The binder covers a largely helical surface of an Hpt domain-containing protein from a Planctomycetales bacterium. Leucines and a tyrosine give this surface a hydrophobic middle, glycines and alanines leave shallow spaces, and polar and charged side chains line the rim.

Target sequence: MKPTEDVLDREAALSAALHDPSLLSQLVGLFAGYYPGLLDDIRDAVSAQDSVQVRETVHRLKGAIGTFHSREAFQTARKLEAMAKDGELADAMLTYRQLAEQVLTLAAVLDHLVLELQSETANG

The starting design is a 79-residue minibinder: SKALLKQAYNVATKFFKKAKKKIKELDPDDEKEIRKYKRLAHRYPQMVKDIEGGEEAAKELYEKYGFDPDEDFDDDFDD

Co-folded model of the target and the binder:
Amino acid sequence: MKPTEDVLDREAALSAALHDPSLLSQLVGLFAGYYPGLLDDIRDAVSAQDSVQVRETVHRLKGAIGTFHSREAFQTARKLEAMAKDGELADAMLTYRQLAEQVLTLAAVLDHLVLELQSETANG
Amino acid sequence: SKALLKQAYNVATKFFKKAKKKIKELDPDDEKEIRKYKRLAHRYPQMVKDIEGGEEAAKELYEKYGFDPDEDFDDDFDD
Repeated sequence: MKPTEDVLDREAALSAALHDPSLLSQLVGLFAGYYPGLLDDIRDAVSAQDSVQVRETVHRLKGAIGTFHSREAFQTARKLEAMAKDGELADAMLTYRQLAEQVLTLAAVLDHLVLELQSETANG
Repeated sequence: SKALLKQAYNVATKFFKKAKKKIKELDPDDEKEIRKYKRLAHRYPQMVKDIEGGEEAAKELYEKYGFDPDEDFDDDFDD
């Protein structure tokens, strides 16, 4: 099991939302609505061996991941993007599955952080 | 989708308003902290731009809040 700090830096995530828990909750909600379709599109593009579509769709997901400074997910997205740029998709499904798992973990960690912050605010 | 674009626009709007306020409160000599908030303020309209149909909405956000869409922050992430 990976430490939360390898998935997400709590202080960096809070800083991305100006230390405003309400804004962070909205940003996390936006991410939750954004990534599932992107993951489906990437999987479909990898299955079709469509390097252009893989690269373009992964680039969008990478940008969203970068908002939260999630290092491992971002690096996996960069790897998949590079594979697509080079036209080397032989192992792309394996890399995609790693990325999808990391994004799901990131989303879960973000949800937990939002709940923790709401609990801290309510204990006033 | 249209609902996602509206949500992204609303989040970006809230962020821009808060970021401008934060920058005005900072010591003008604190260049690192000012650049940090400017970088973050740039990212939310980029997310709007990346959603299908969002290019004009992103342009409106940059213009409305006085941020330069051509300002370069590409090298500010870890890699």

All structures and binding effects described here come from computation and would need experiments to confirm them.

At the start, binder helix 1 lies along target Leu18, Leu23, Leu27 and Leu30, helix 2 adds contacts beside it, and the binder's tail reaches target Phe74. Substitutions always refer to the binder. Each variant is compared with the parent, the best design up to that point.

The first variant, K36R in helix 2, is predicted to be neutral. The lysine only grazes target Ser15, whereas arginine hydrogen-bonds to it. An exposed hydrogen bond competes with water, which may explain why it adds so little. The starting design remains the parent.

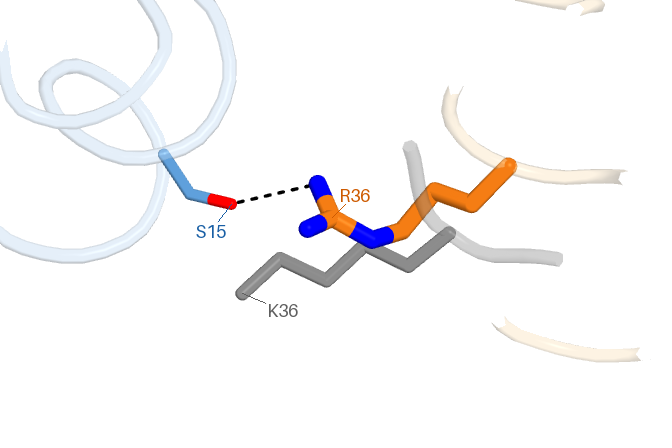
K36R beside target Ser15, with the old side chain gray, the new one orange and target residues blue. Here and below, any dashes link polar atoms that lie close in one sampled model; some don't hold up in repeat predictions, and the text doesn't count them.

L4I and V11I in helix 1, together with F77W in the tail, are predicted to be tolerated. Binder Ile4 loses its hold on target Tyr34, while Ile11 keeps the valine's contacts with target Gln26, Leu27 and Leu30. The tryptophan adds a hydrogen bond to the backbone of target Gly66. Small gains and losses may cancel, and the parent stays.

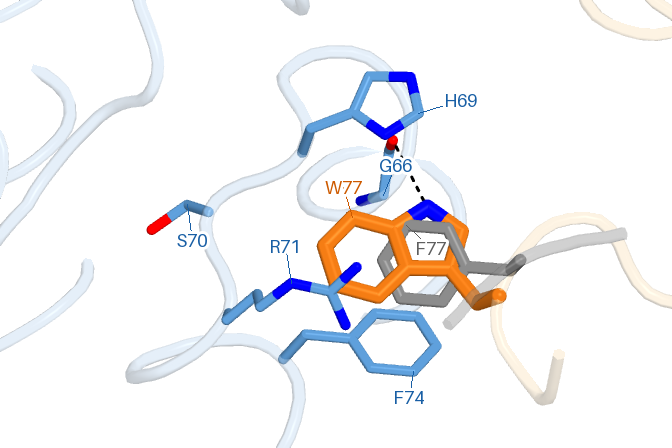
F77W with target Gly66, His69, Arg71 and Phe74.

With V11H, R43M (helix 2) and F77V, predicted binding is weaker. The variant cannot be placed reliably, so only the old contacts can guide us. Histidine brings polarity to a position facing target Leu27 and Leu30, and valine removes the ring that lay against target Gly66, His69 and Phe74. Binder Arg43 had only brushed the target.

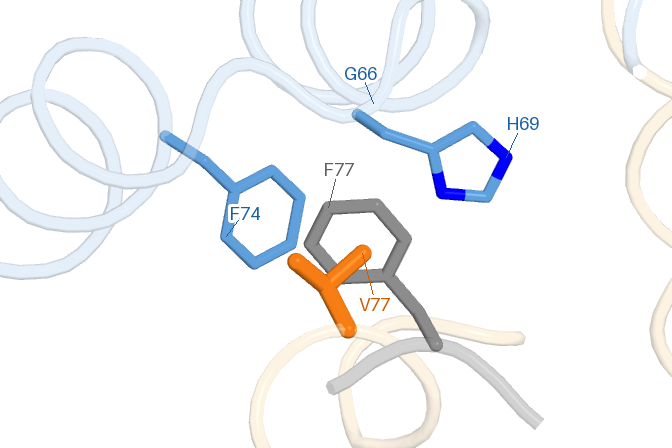
F77V with target Gly66, His69 and Phe74.

F15R in helix 1, paired with I51Y in the loop after helix 2, comes out behind in the prediction, and its binding geometry is uncertain. In the parent, Phe15 rests on target Leu18 and Leu23, and Ile51 on target Tyr34. A charge among leucines could be costly, as could the extra bulk at position 51.

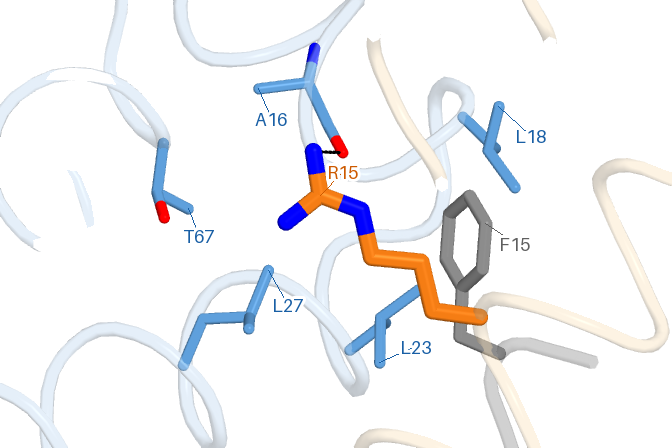
F15R with target Ala16, Leu18, Leu23 and Leu27.

F15H alone leaves predicted affinity essentially unchanged. Histidine sits against target Leu18 and Leu23 as phenylalanine does, suggesting that a flat ring serves here even when it is somewhat polar. The parent keeps Phe15.

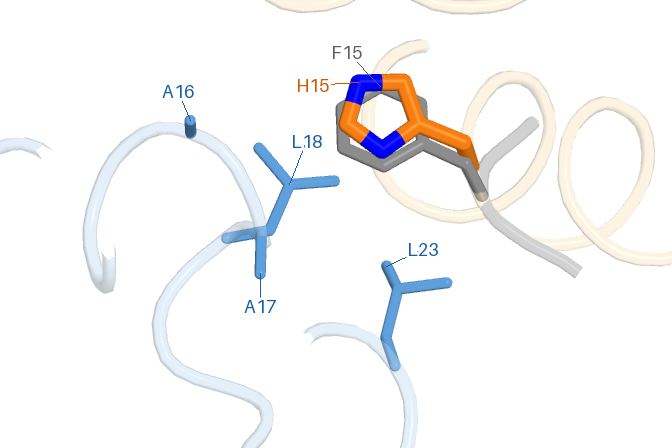
F15H with target Ala16, Leu18 and Leu23.

The helix 1 pair A8Q and K18I is predicted to be deleterious, and no dependable model of the complex emerges. Binder Ala8 lies against target Leu30, where glutamine may not fit. Isoleucine cannot replace the salt bridge from binder Lys18 to target Asp20. Either substitution could be responsible.

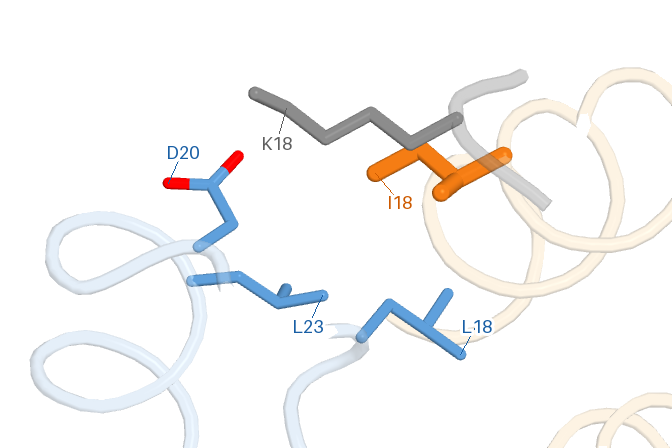
K18I with target Leu18, Asp20 and Leu23.

Next come Q7L and K14R in helix 1 and L40R in helix 2, and predicted affinity increases greatly. Binder Leu7 keeps the contact with target Leu30 and adds Gly29. Arg14 still lies on target Leu23, but its broad guanidinium group also forms a salt bridge with target Asp20 and hydrogen bonds with Ser22 and Gln26. Binder Arg40 trades packing on target Ala16 for hydrogen bonds to the side chain and backbone of target Ser15. The gain belongs to the set, which becomes the new parent.

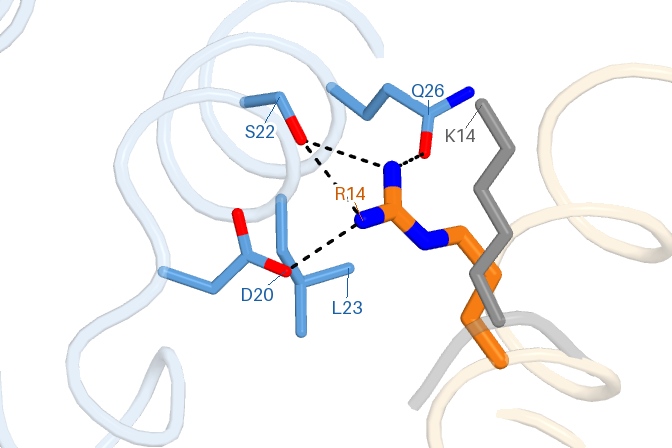
K14R with target Asp20, Ser22, Leu23 and Gln26.

A variant carrying L7Y, R40L and I51V comes out far behind in the prediction. The tyrosine hydrogen-bonds to the backbone of target Gln26 but leaves Gly29, and binder Leu4 and Val11 lose packing, as though the larger ring shifts helix 1. Binder Leu40 returns to target Ala16, giving up the bonds to Ser15. Position 51 makes no lasting contact before or after.

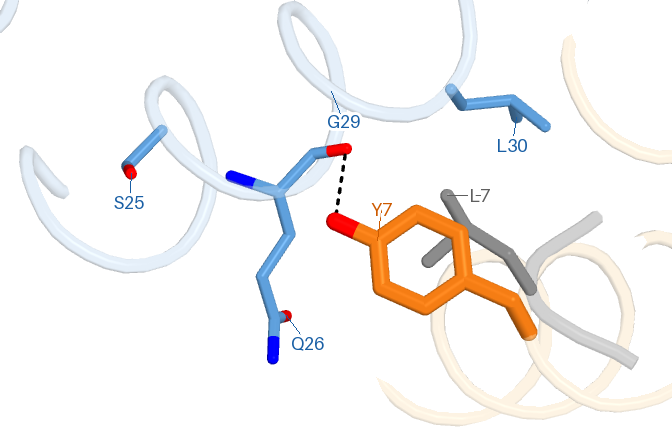
L7Y with target Gln26, Gly29 and Leu30.

Combining V11L, R14Y and R43Q is predicted to be neutral. Binder Leu11 preserves the valine's contacts. Tyr14 exchanges the arginine's polar network for packing on target Leu18 and Leu23, and Gln43 touches target Gly63 where arginine hydrogen-bonded to its backbone. The network at position 14 thus seems replaceable, though the parent is retained.

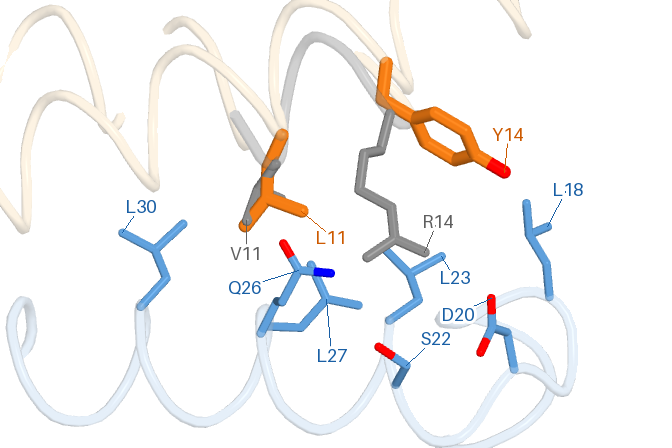
V11L and R14Y with target Leu18, Asp20, Leu23, Leu27 and Leu30.

For F15V with the helix 2 substitution Y44E, predicted binding is much weaker, and the binder finds no convincing placement. In this parent, Phe15 spans target Ala16, Leu18, Leu23 and Leu27, and Tyr44 also meets target Leu27. Losing both rings probably strips the hydrophobic patch of its cover while putting a carboxylate beside it.

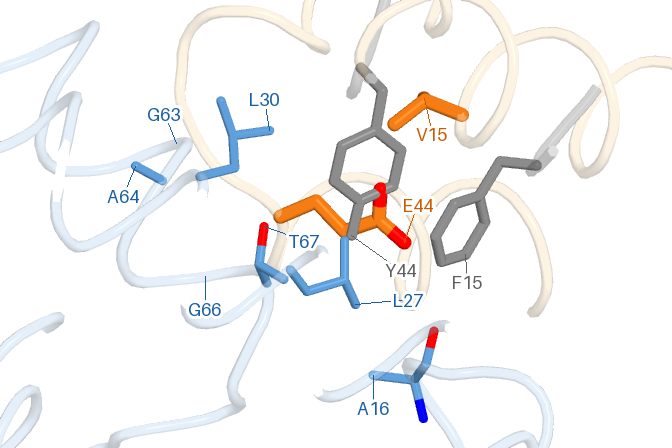
F15V and Y44E, laid onto the parent's pose, with target Ala16, Leu27, Leu30 and Thr67.

R14K, Y37H (helix 2) and D78E (tail) are together predicted to be tolerated. Lysine only skims target Leu23 and Gln26, histidine loses the tyrosine's contact with target Leu18, and position 78 stays away from the interface. The parent is unchanged, and it now looks unlikely that Arg14 alone produced the earlier gain.

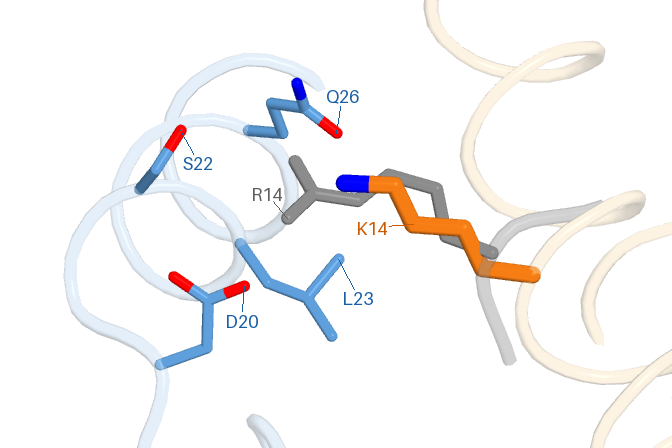
R14K with target Asp20, Ser22, Leu23 and Gln26.

The set R14Y, F15I and D75Y is predicted to be severely damaging. Binder Tyr14 packs as it did when it was tolerated, but Ile15 retains only a faint contact with target Leu23. In the tail, Tyr75 swaps a salt bridge with target Lys62 for packing on target His59, Gly63 and Phe74. The lost ring at position 15 is a likely cause, although the tail may contribute.

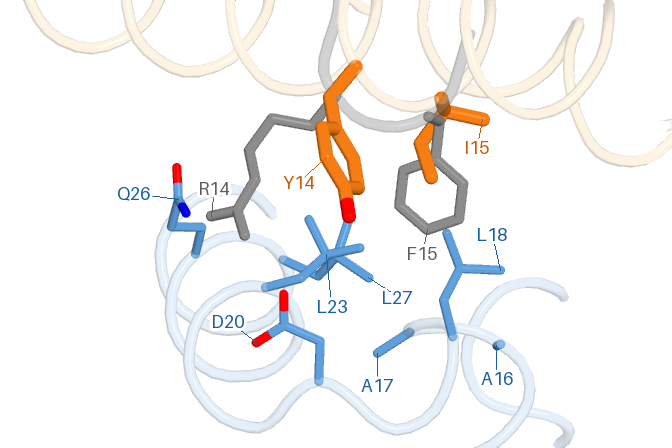
R14Y and F15I with target Ala16, Leu18, Asp20, Leu23 and Leu27.

When L4A, Y44Q and M47I are made together, predicted affinity decreases sharply and the docking becomes unreliable. In the parent, Leu4 covers target Leu30 and Gly33, Tyr44 meets target Leu27, and Met47 in helix 2 reaches target Leu30, Tyr34 and Ala64. Shortening the first, making the second more polar and branching the third plausibly disrupts packing across the hydrophobic middle.

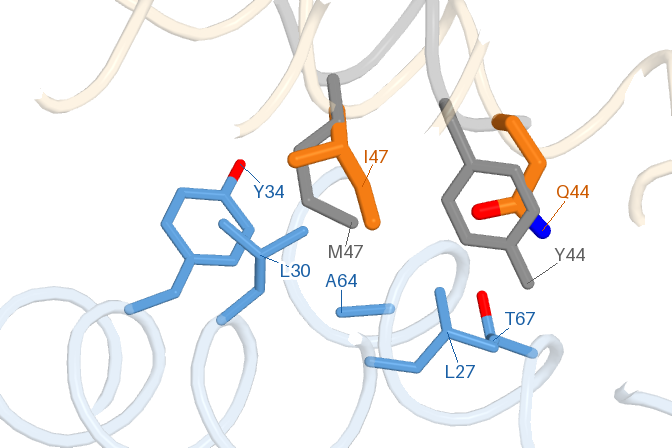
Y44Q and M47I with target Leu27, Leu30, Tyr34 and Ala64.

M47V with D78S is predicted to be neutral, leaving the parent in place. Valine no longer reaches target Ala64 but keeps Leu30 and Tyr34, and binder Ser78 makes no regular contact. Position 47 apparently accepts a smaller, branched side chain, which points to the other substitutions in the previous variant.

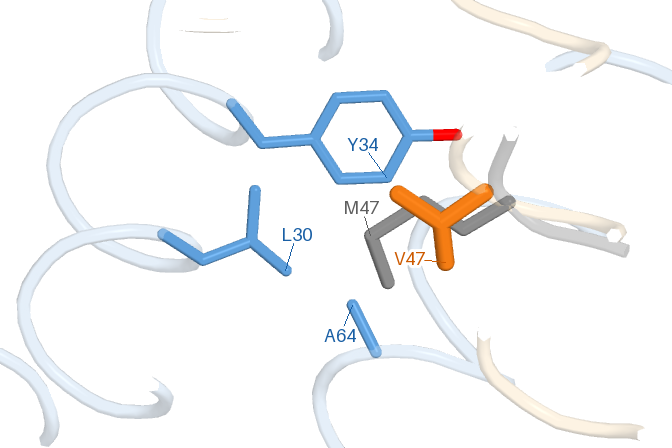
M47V with target Leu30, Tyr34 and Ala64.

Y62R, in helix 3, is predicted to be beneficial and joins the parent. Neither side chain makes a persistent contact with the target, and binder Arg43 loses its hydrogen bond to the backbone of target Gly63. The contacts do not explain this gain.

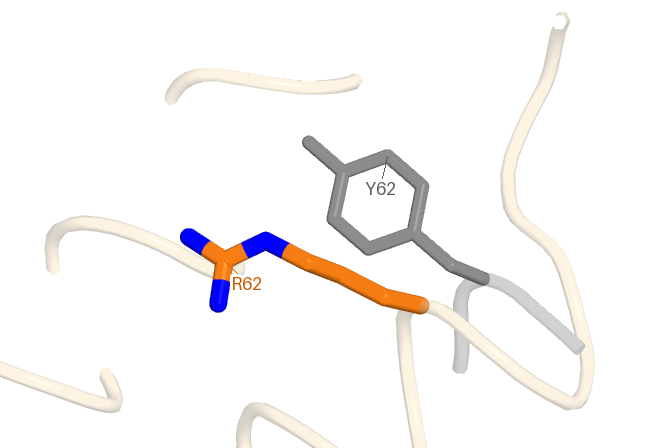
Y62R, with no target residue near enough to be drawn.

With L7Q and A19L in helix 1 and D50G in helix 2, predicted binding is much weaker. Binder Gln7 keeps only target Leu30 of the leucine's partners, while Leu19 packs more fully on target Leu18 than alanine does. Glycine removes the aspartate's salt bridge to target Arg60 and hydrogen bond to target Tyr34, and may also loosen the end of the helix.

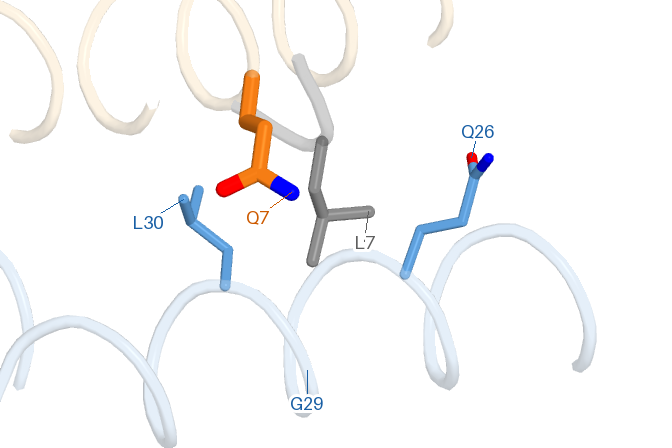
L7Q with target Gln26, Gly29 and Leu30.

L7Q with F15Y comes out ahead in the prediction and becomes the parent. Here Gln7 touches target Leu30 and hydrogen-bonds to the backbone of target Gly29. Binder Tyr15 keeps the ring on target Leu18 and Leu23, extends to Leu27, and hydrogen-bonds to the backbone of target Ala16. Tyrosine seems to suit a hydrophobic patch with exposed backbone at its edge, but the two substitutions share the credit.

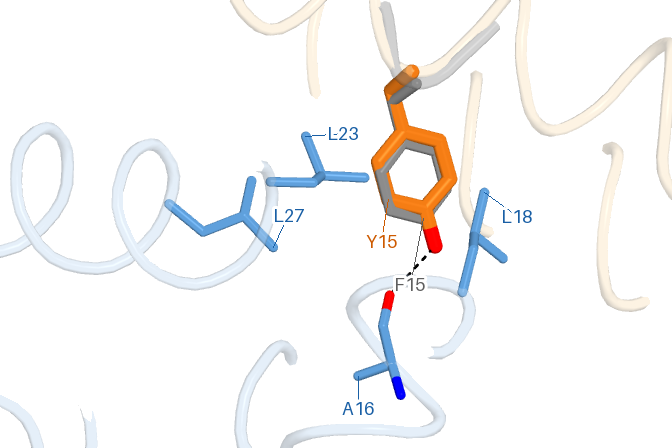
F15Y with target Ala16, Leu18, Leu23 and Leu27.

T13S in helix 1, combined with D50G, is predicted to be strongly deleterious. Position 13 stays off the interface, whereas Gly50 loses the salt bridge to target Arg60. Binder Val11 and Arg14 also shed contacts. Since both variants containing D50G fall far behind, the aspartate probably matters, through its charge or its support of the helix.

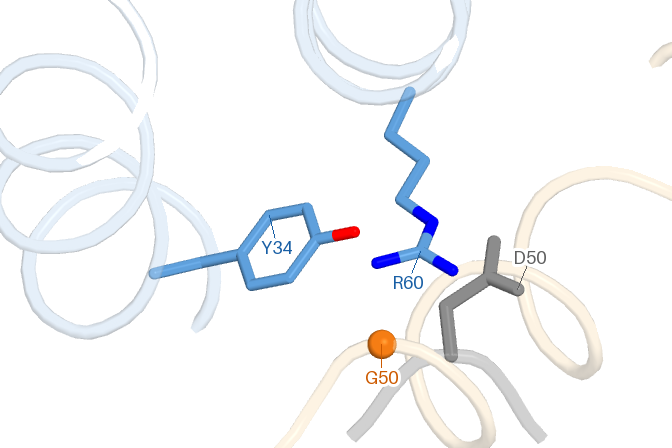
D50G with target Tyr34 and Arg60.

For E25K (helix 1), Y44L and E56K (helix 3), predicted affinity decreases. Binder Leu44 still meets target Leu27, and positions 25 and 56 do not engage the target before or after. The contacts leave this loss unexplained; the missing ring or the charge reversals could account for it.

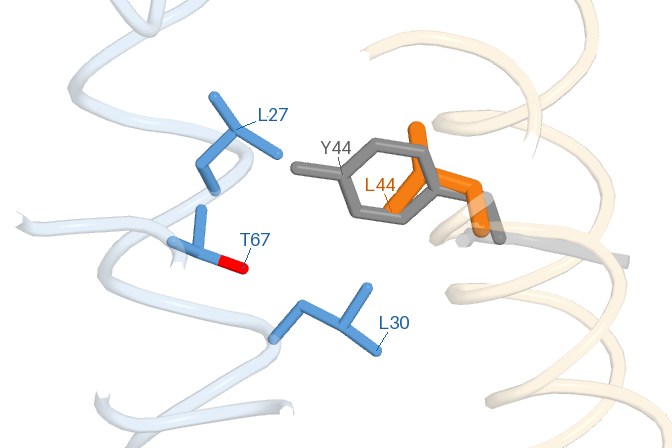
Y44L with target Leu27, Leu30 and Thr67.

The best design overall is therefore the parent formed by L7Q and F15Y. It differs from the start by K14R, F15Y, L40R and Y62R, has a confidently modelled interface, and is predicted to bind much more strongly.

Final sequence: SKALLKQAYNVATRYFKKAKKKIKELDPDDEKEIRKYKRRAHRYPQMVKDIEGGEEAAKELREKYGFDPDEDFDDDFDD

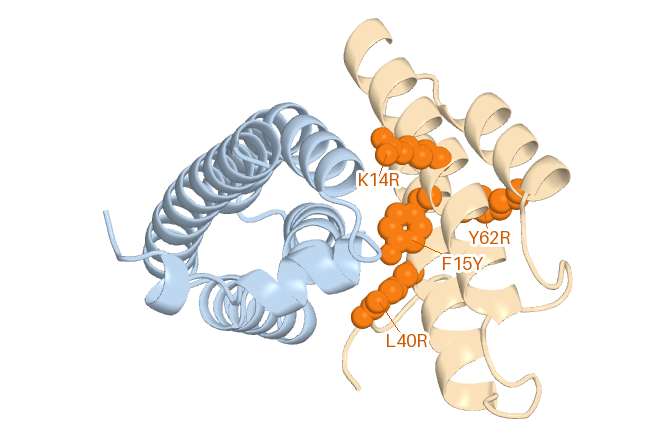
The final complex, with the target pale blue, the binder pale orange and side chains that differ from the start as orange spheres.

For this target, the predictions favor hydrophobic cover over its leucines and Tyr34, supplied by binder positions 4, 8, 11, 15, 44 and 47. Position 15 appears to need a flat ring, with tyrosine also able to bond to the target backbone. Tyr44 is worth keeping, since every variant replacing it falls behind, though always alongside other substitutions. Positions 11 and 47 accept aliphatic side chains of different sizes.

At the rim, the predictions favor complementary charges: binder Asp50 facing target Arg60, and binder Lys18 facing target Asp20. Position 14 is more permissive, and position 7 can hold leucine or glutamine. Arg40 arrives with the large gain but has no steady contact in the final model, and the benefit of Arg62 remains unexplained. The choices to avoid, judging from combined substitutions, are glycine at position 50, small branched side chains at position 15, and new charges against the target's leucines.